# The Binder Interface on a Bacterial DUF192 Domain

## The target and its site

The target is a DUF192 domain-containing protein from Bacteria, and the sequence shown may be only one domain of it. The binder is a small helical protein with one short strand. Every structure and every outcome described here is computed, not measured, so experiments could show different effects on binding.

Target sequence: MKRYLPAAAIMAAFLFTGACSQDDGSADGQTLPVETLSVVTDQGSFDFDVEIADDEAERARGLMYRPPLEDDKGMLFQFPDAAERAFWMQNTPSSLDIVYLDPQGCIISIAAYTTPNTETTYPSNGAAKGVLEVRAGRMGEIGAGPGDRVRHPFFDTQTPCS

The site combines an exposed strand edge (Arg85, Ala86, Phe87), the loop that follows it (Trp88 to Thr92), a helix carrying Glu56, Arg59 and Ala60, and the outlying residues Glu119 and Thr121. It offers aromatic surface, charges of both signs and free backbone groups.

Starting binder, the first template: MSEFFKRAKRVAGSEEMREILSDMEELVKENDVYESRHIDASDFAKGILFIIKEKAKGDKEKYFRLYRAAREFFGSHGEFDFIYPHLDQ

Backbone model:
Amino acid sequence: MKRYLPAAAIMAAFLFTGACSQDDGSADGQTLPVETLSVVTDQGSFDFDVEIADDEAERARGLMYRPPLEDDKGMLFQFPDAAERAFWMQNTPSSLDIVYLDPQGCIISIAAYTTPNTETTYPSNGAAKGVLEVRAGRMGEIGAGPGDRVRHPFFDTQTPCS
Amino acid sequence: MSEFFKRAKRVAGSEEMREILSDMEELVKENDVYESRHIDASDFAKGILFIIKEKAKGDKEKYFRLYRAAREFFGSHGEFDFIYPHLDQ
Repeated sequence: MKRYLPAAAIMAAFLFTGACSQDDGSADGQTLPVETLSVVTDQGSFDFDVEIADDEAERARGLMYRPPLEDDKGMLFQFPDAAERAFWMQNTPSSLDIVYLDPQGCIISIAAYTTPNTETTYPSNGAAKGVLEVRAGRMGEIGAGPGDRVRHPFFDTQTPCS
Repeated sequence: MSEFFKRAKRVAGSEEMREILSDMEELVKENDVYESRHIDASDFAKGILFIIKEKAKGDKEKYFRLYRAAREFFGSHGEFDFIYPHLDQ
């Protein structure tokens, strides 16, 4: 049964995005466990070592305070559900490509060359279950675009991208 | 989120809408999500609707006036319009 949004329900939704962090209490960036992910385009298959953000605190922090990523590095944000989302670059000093992914790992949209340290919104333009962040321009270099596949066990890659 | 709310308040078309946005900003601060890389459009819209309900205090005419003001705001400004479809929920 869906209830009217009480303060506790709003609080729960927002709290799990940022309330309890296991970091050392520093404003420094977080470091998260790394897994391999592949982006498949018309140019081939490109492997990335991505840090996994899989709880609300990790997703809220993201790549805040981090120096520029190397070409084969990134962060995969793993959400429990697909929803329309907007990311921004608050406290994020290095420009990124923000890649929105549906439950099948298919690219919905890419916000390329985001502006560091701003609160400009970059909406997903679709129900995203995953978000991949890599250094700005990297998706363009490998020819990645909407409809291309990202392979990682988090996604249901048995269903073709439409 | 302070620049996001500053920009929103700057373009709000009424004092009532600026008050809604200010209350929303305080709600976000109270829930310790003021520093975050992302927002869920549906959750943000639910927060706005909750604030409108609290301000209306059971007055249905006031509720619909505030609701229309919010829909006009989020539907009229491109950088905020990703919220608009979720105000129907």

In this template, the binder's first helix meets Glu119, its loop 35–37 and strand 38–40 run along the target's strand edge, and its last helix covers Thr121 and Pro123.

## The loop and strand along the target's edge

The first mutant is p.Glu35Asn+p.Ser36Arg+p.Ile39Leu. In the template, Glu35 hydrogen-bonds to the target's Asn91. Ser36 rests on Ala60, and its backbone bonds to Trp88 and Gln90. Ile39 lies against Trp88 while its backbone pairs with Ala86. The mutant is expected to be a much weaker binder. The model finds no reliable placement for it, so the loss cannot be assigned to any one change, and the template stays.

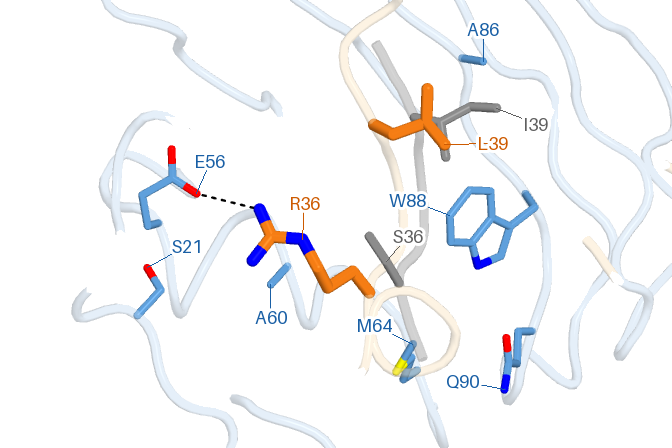
Close-up of p.Ser36Arg and p.Ile39Leu, with the old side chains gray, the new ones orange and target residues including Glu56, Ala60, Trp88 and Gln90 blue. The close-ups each come from a single predicted structure, whose polar contacts are dashed; some don't hold up in repeat predictions, and the text doesn't count them.

The next mutant, p.Asp32Arg+p.Ser36Asn+p.Phe50Arg, alters the same loop and a residue of the third helix. Asp32 only grazes the target's Gly18 and Ala19, whereas Phe50 sits on Leu5, Pro6 and Ile10. Predicted binding is about the same, and the template is kept. Asn36 preserves the contacts of Ser36, and Arg32 finds no lasting partner. Arg50 still covers Pro6 and Ile10 and adds Ala9, perhaps because the carbon chain of arginine can partly replace the phenylalanine ring.

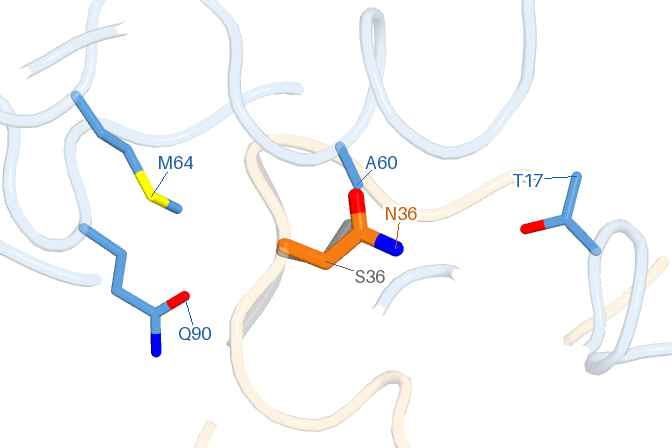
Close-up of p.Ser36Asn beside the target's Thr17, Ala60, Met64 and Gln90.

## Arg37 and the last helix

The mutant p.Val33Ile+p.Arg37Glu+p.Glu79Thr touches the best-connected residue of the interface. Arg37 forms a salt bridge with the target's Glu133, hydrogen-bonds to Thr92 and the backbone of Trp88, and lies over Ala60, Met64 and Phe87. Its own backbone pairs with Ala60 and Trp88. Val33 lightly meets Phe14, and the backbone of Glu79 bonds to Thr121. A much weaker binder is expected, without a dependable pose, and the template stands. A likely contributor is the reversed charge at position 37, which would set glutamate against Glu133.

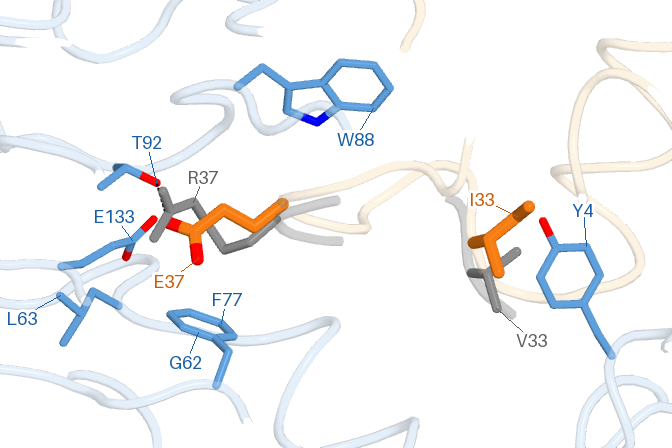
Close-up of p.Arg37Glu and p.Val33Ile, with target residues including Phe77, Trp88, Thr92 and Glu133.

In p.Glu35Asn+p.Phe82Leu, the first change again concerns the residue bonded to Asn91. The second concerns Phe82 of the last helix, which covers the target's Ala86, Thr121 and Pro123. This mutant, too, is expected to bind much more weakly and has no trustworthy pose, so the template is unchanged. Leucine is smaller than phenylalanine and lacks its ring, which may leave this patch poorly covered.

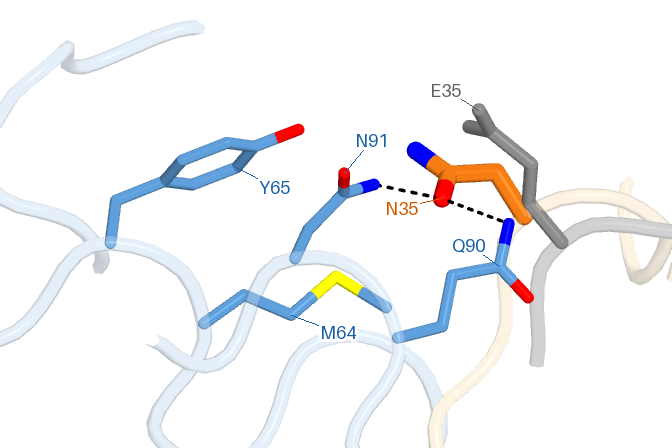
Close-up of p.Glu35Asn near the target's Met64, Tyr65, Gln90 and Asn91.

The mutant p.Met1Trp+p.Phe4Tyr+p.Glu35Ala+p.Ala41Ser spreads its changes widely. Met1 and Phe4 both sit on the target's Trp88 and bond through their backbones to Glu119, and Phe4 also reaches Thr121. Ala41 packs against Glu84 and pairs with it backbone to backbone. Predicted affinity falls far below that of the template, which is retained. With no settled pose and four changes together, the cause stays open.

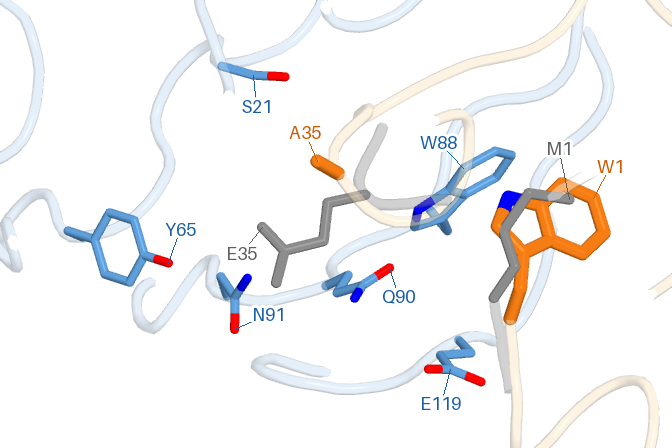
Close-up of p.Met1Trp and p.Glu35Ala, with target residues including Trp88, Gln90, Asn91 and Glu119.

With p.Asp40Asn+p.Phe50Met+p.Phe82Gly, the changes fall on Asp40, which forms a salt bridge with the target's Arg85, and on the two phenylalanines already described. The mutant is expected to be a much weaker binder, again without a reliable pose, and is not carried forward. Glycine at position 82 has no side chain to cover Ala86, Thr121 and Pro123, a plausible part of the loss.

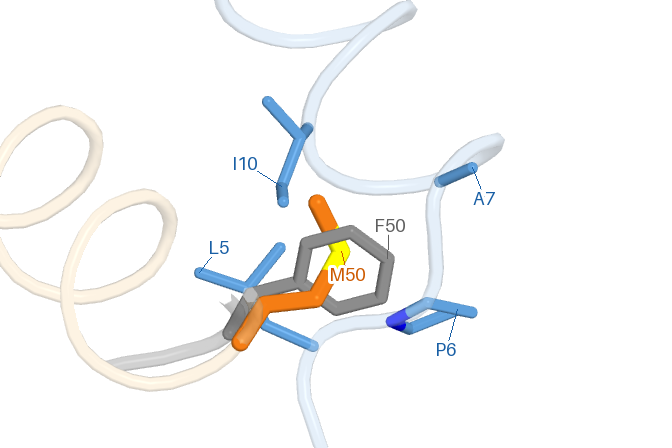
Close-up of p.Phe50Met, the variant laid onto the earlier design's pose, by the target's Leu5, Pro6, Ala7 and Ile10.

## The loop before the strand

The mutant p.Tyr34Asn+p.Ser36Met+p.Lys53Gln returns to this loop. Tyr34 has a faint contact with the target's Gln90, Ser36 is placed as before, and Lys53 has no steady contact. The result is predicted to be a weaker binder, though not drastically so, and the template remains. Met36 keeps its backbone bonds and Ala60 and gains Phe16, while Asn34 loses touch with the target. These contacts do not account for the decline.

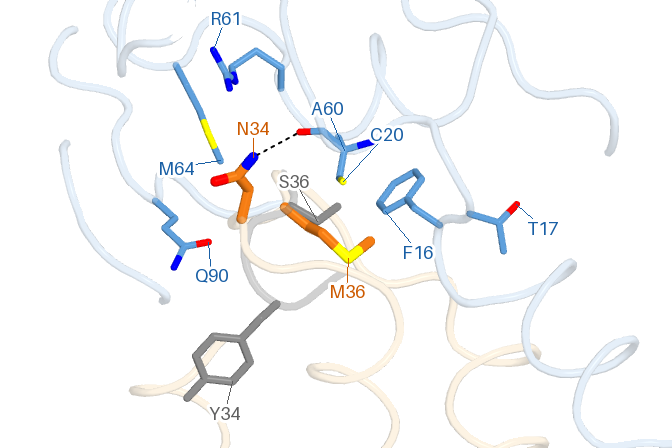
Close-up of p.Ser36Met and p.Tyr34Asn, with target residues including Phe16, Ala60, Met64 and Gln90.

In p.Glu3Tyr+p.Arg37His+p.Asp43Tyr, Glu3 starts out against the target's Glu119 with a backbone bond to it, Arg37 holds its network around Glu133, and Asp43 brushes Ala13 and Phe14. Binding is expected to be much weaker, no firm pose emerges, and the template is kept. Histidine is shorter than arginine and often uncharged, so it may not replace the link to Glu133.

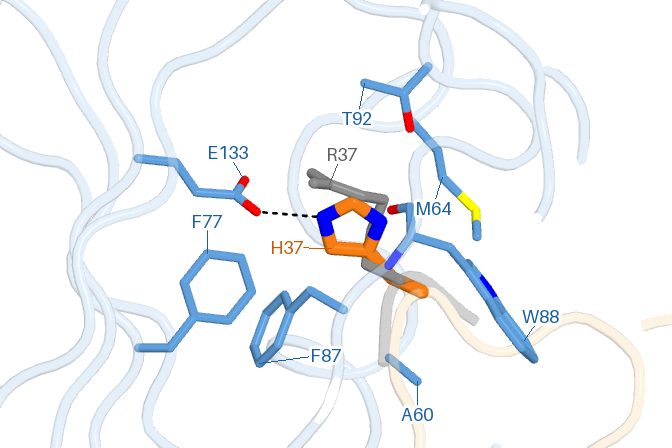
Close-up of p.Arg37His, with target residues including Phe87, Trp88, Thr92 and Glu133.

The mutant p.Asp32Gly+p.Ser36Arg pairs the lightly placed Asp32 with Ser36, still on Ala60. It is expected to be a weaker binder than the template, which therefore stays. The whole pose shifts. Arg36 keeps Ala60 and the backbone bond to Trp88 but not the one to Gln90. Val33 now meets Trp88, while Phe4 leaves Trp88 and Glu35 loses Asn91. Those two losses may explain the drop.

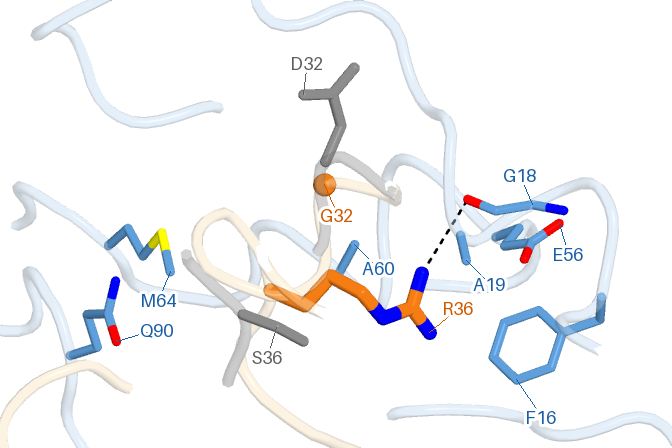
Close-up of p.Ser36Arg and p.Asp32Gly, with target residues including Phe16, Glu56, Ala60 and Gln90.

## The strand facing Phe87 and Arg85

The mutant p.Glu35Asn+p.His38Tyr+p.Asp43Glu changes Glu35, bonded to the target's Asn91; His38, which lies over Arg59, Phe79 and Phe87; and the marginal Asp43. It is expected to be a much stronger binder and becomes the template, with all three changes carried forward. Asn35 bonds to both Gln90 and Asn91 and rests on Met64. Tyr38 covers the same residues as His38, and Glu43 has no steady contact. Tyrosine's larger aromatic surface may suit the two target phenylalanines, but the changes are not separated.

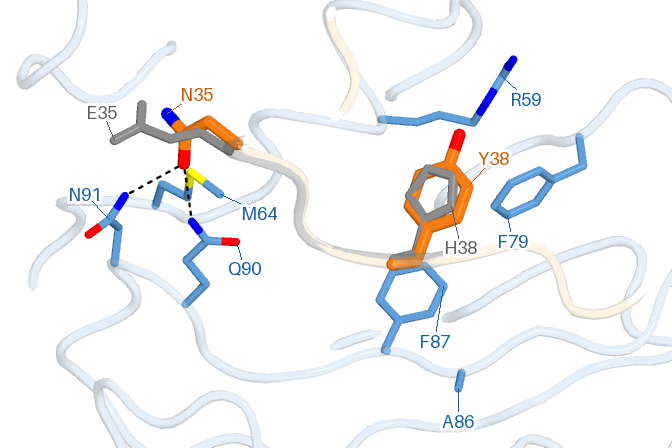
Close-up of p.His38Tyr and p.Glu35Asn, with target residues including Arg59, Phe79, Phe87 and Asn91.

From this template comes p.Glu3Ala+p.Ser36Asp. Glu3 is still at Glu119, and Ser36 sits on Ala60 with a backbone bond to Trp88. The mutant is predicted to bind far more weakly, and the template holds. Ala3 keeps the contacts of Glu3, and Asp36 even gains a salt bridge with the target's Arg3, while Asn35 gives up Gln90. That single loss hardly explains so large a fall.

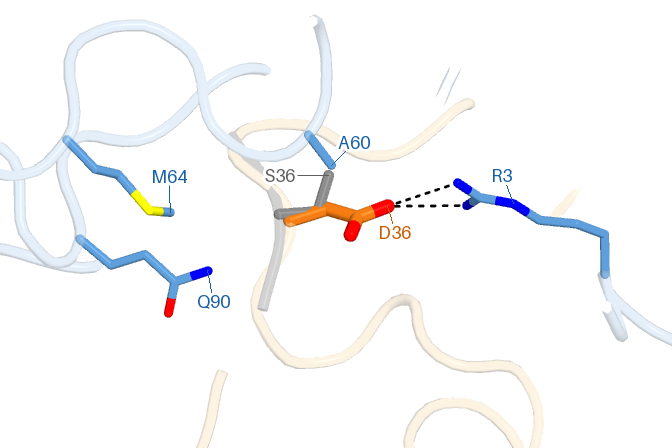
Close-up of p.Ser36Asp beside the target's Arg3, Ala60, Met64 and Gln90.

The mutant p.Asp32Gly+p.Asp40Thr acts on Asp32, now without a steady contact, and on Asp40, which pairs with the target's Arg85 but also lies close to the like-charged Asp81. A stronger binder is expected, and both changes enter the template. Thr40 hydrogen-bonds to Arg85, and Gly32 skims Ser21 to Asp23. In the second helix, Leu27 now meets Ile10 and Phe14, and Asn31 meets Phe14. Relief from the repulsion at Asp81 may help.

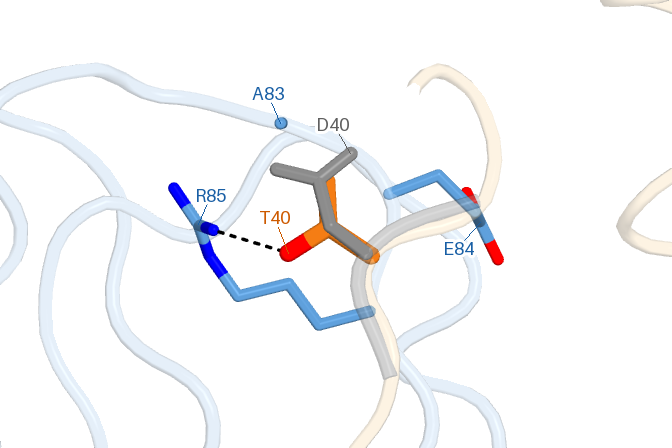
Close-up of p.Asp40Thr, the old binder laid onto the new pose, by the target's Ala83, Glu84 and Arg85.

## Strand, last helix and loop together

In p.Thr40Val+p.Phe82Val, the template residues are Thr40, bonded to the target's Arg85, and Phe82, over Ala86, Thr121 and Pro123. The mutant is expected to be a much weaker binder, and the template is unchanged. Val40 only skirts Arg85 and its neighbors, and Val82 loses Thr121. Leu27 and Asn31 also leave Phe14 for alanines nearby. Valine cannot hydrogen-bond through its side chain and is smaller than phenylalanine, so both positions may contribute.

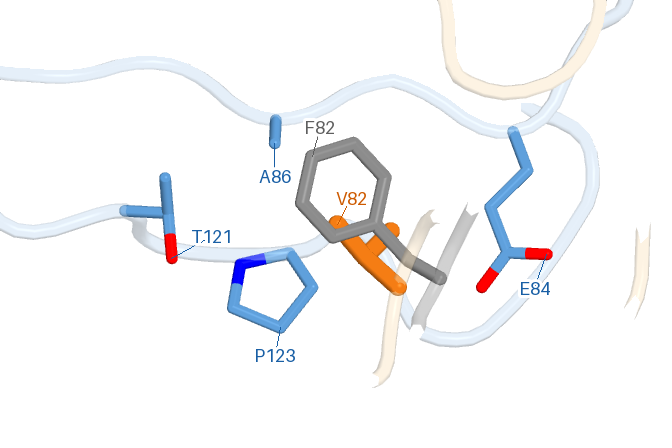
Close-up of p.Phe82Val beside the target's Glu84, Ala86, Thr121 and Pro123.

The mutant p.Arg37Asn+p.Tyr38Asp+p.Thr40His alters three residues at the center of the interface: Arg37 with its salt bridge to Glu133; Tyr38, bonded to Glu56 and Arg59 and lying over Phe79 and Phe87; and Thr40 at Arg85. Much weaker binding is predicted, with no reliable pose, and the template stays. Aspartate has no aromatic surface to offer the phenylalanines, which probably matters here.

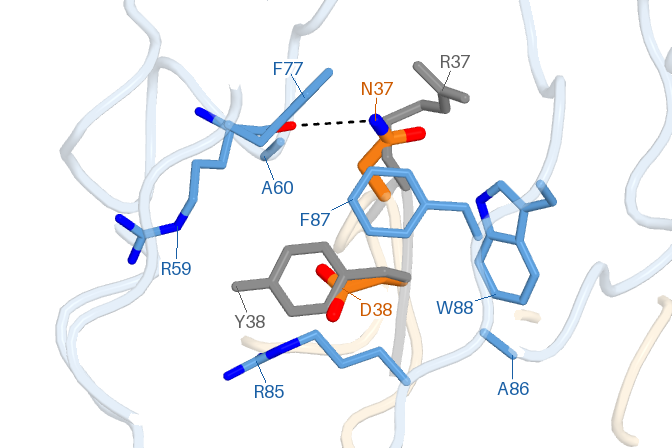
Close-up of p.Arg37Asn and p.Tyr38Asp, with target residues including Arg59, Phe87 and Trp88.

Next is p.Val11Lys+p.Val33Leu+p.Ser36Arg+p.Lys46Ala. Val11 and Lys46 have no steady contact, Val33 glances off the target's Phe14 and Glu56, and Ser36 lies on Ala60. This mutant is expected to be a stronger binder, and all four changes join the template. Arg36 keeps Ala60 and the backbone bond to Trp88 and adds a salt bridge with Glu56. Phe82 gains Glu84, although Leu27 loses Ile10 and Phe14. The new pairing of opposite charges is the likeliest benefit visible.

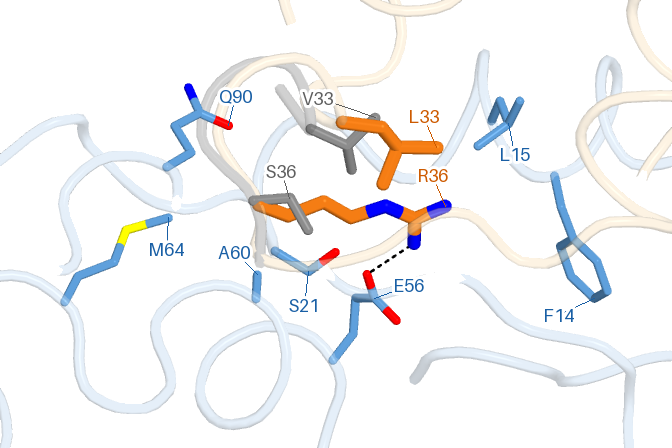
Close-up of p.Ser36Arg and p.Val33Leu, with target residues including Phe14, Glu56, Ala60 and Gln90.

## The first helix and the ends of the strand

The mutant p.Met1Tyr+p.Ala41Leu+p.Phe44Trp affects Met1 on the target's Trp88, Ala41 on Glu84, and Phe44, which has no steady contact. It is expected to be a much weaker binder and is set aside. Tyr1 keeps the contacts of Met1, and Leu41 spreads onto Arg85 and Ala86. Ile39, however, moves from Trp88 to Ala86, and Phe82 loses Glu84. The bulk of leucine may disturb its surroundings.

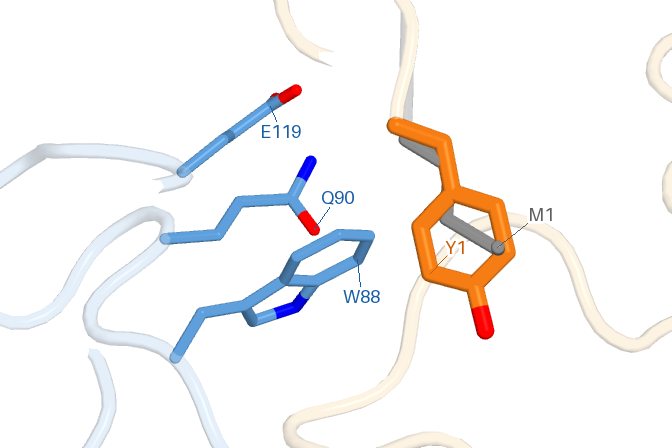
Close-up of p.Met1Tyr by the target's Trp88, Gln90 and Glu119.

In p.Val28Tyr+p.Arg36Lys+p.Ile39Leu+p.Ser42Gly, Arg36 begins with its salt bridge to the target's Glu56 and Ile39 with its place on Trp88, while Val28 and Ser42 have no steady contact. The mutant is expected to be a weaker binder, so the template stands. Leu39 keeps every contact of Ile39. Lys36 retains Ala60 but not the salt bridge, which may account for part of the loss.

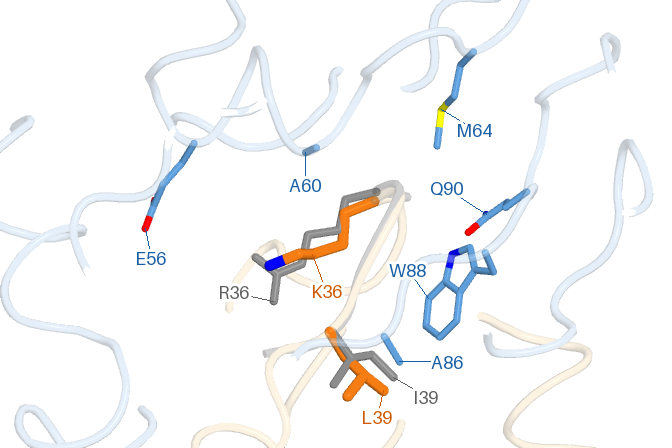
Close-up of p.Arg36Lys and p.Ile39Leu, with target residues including Glu56, Ala60, Ala86 and Trp88.

The mutant p.Glu3Arg+p.Phe4Leu+p.Glu30Asp+p.Ile39Ser alters Glu3 at the target's Glu119, Phe4 on Trp88 and Thr121, the unattached Glu30, and Ile39 on Trp88. Far weaker binding is expected, and the template is retained. Arg3 adds a bond to the backbone of Asn117, and Asp30 reaches Lys2 and Arg3. Leu4, though, keeps only its backbone bond, and Ser39 offers Trp88 a small, polar side chain. Lost hydrophobic cover is a reasonable explanation.

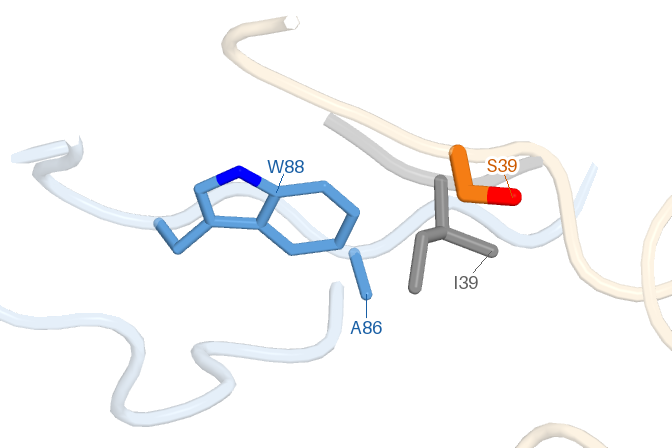
Close-up of p.Ile39Ser beside the target's Ala86 and Trp88.

## The final binder

The best design is therefore the template set by the mutant with Arg36 and Leu33, which also carries Lys11, Gly32, Asn35, Tyr38, Thr40, Glu43 and Ala46. It is predicted to bind much more strongly than the starting binder.

Final binder: MSEFFKRAKRKAGSEEMREILSDMEELVKENGLYNRRYITASEFAAGILFIIKEKAKGDKEKYFRLYRAAREFFGSHGEFDFIYPHLDQ

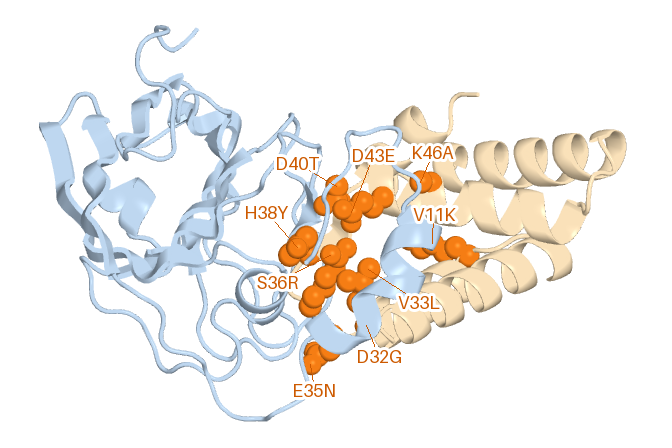
The whole final complex, with the target pale blue, the binder pale orange and the side chains that differ from the start shown as orange spheres.

## What this target wants from a binder

The predictions favor a binder whose strand and preceding loop follow the target's edge. Position 37 calls for arginine, matched to Glu133 and Trp88; glutamate, histidine and asparagine all appear only in much weaker mutants. Position 38 favors a broad aromatic such as tyrosine over Phe79 and Phe87, and position 40 a neutral, hydrogen-bonding threonine near Arg85 and Asp81. Polarity alone is not enough at 40, since asparagine and histidine occur in failing combinations.

Position 82 appears to need the full size of phenylalanine, as leucine, valine and glycine all accompany large losses. Phe4 and Ile39 supply hydrophobic cover at Trp88, and Ala41 is best left small. Arginine at 36 can pair with Glu56, yet it also occurs in two weaker mutants of the first template, so its value seems to depend on its surroundings. Asparagine at 35 has a similarly mixed history. Position 50 looks more tolerant, at least of arginine.

The main things to avoid are acidic side chains facing Glu133 or Asp81 and shrunken side chains over the aromatic and hydrophobic patches. Because most changes are tested in company, these remain predicted preferences rather than isolated effects.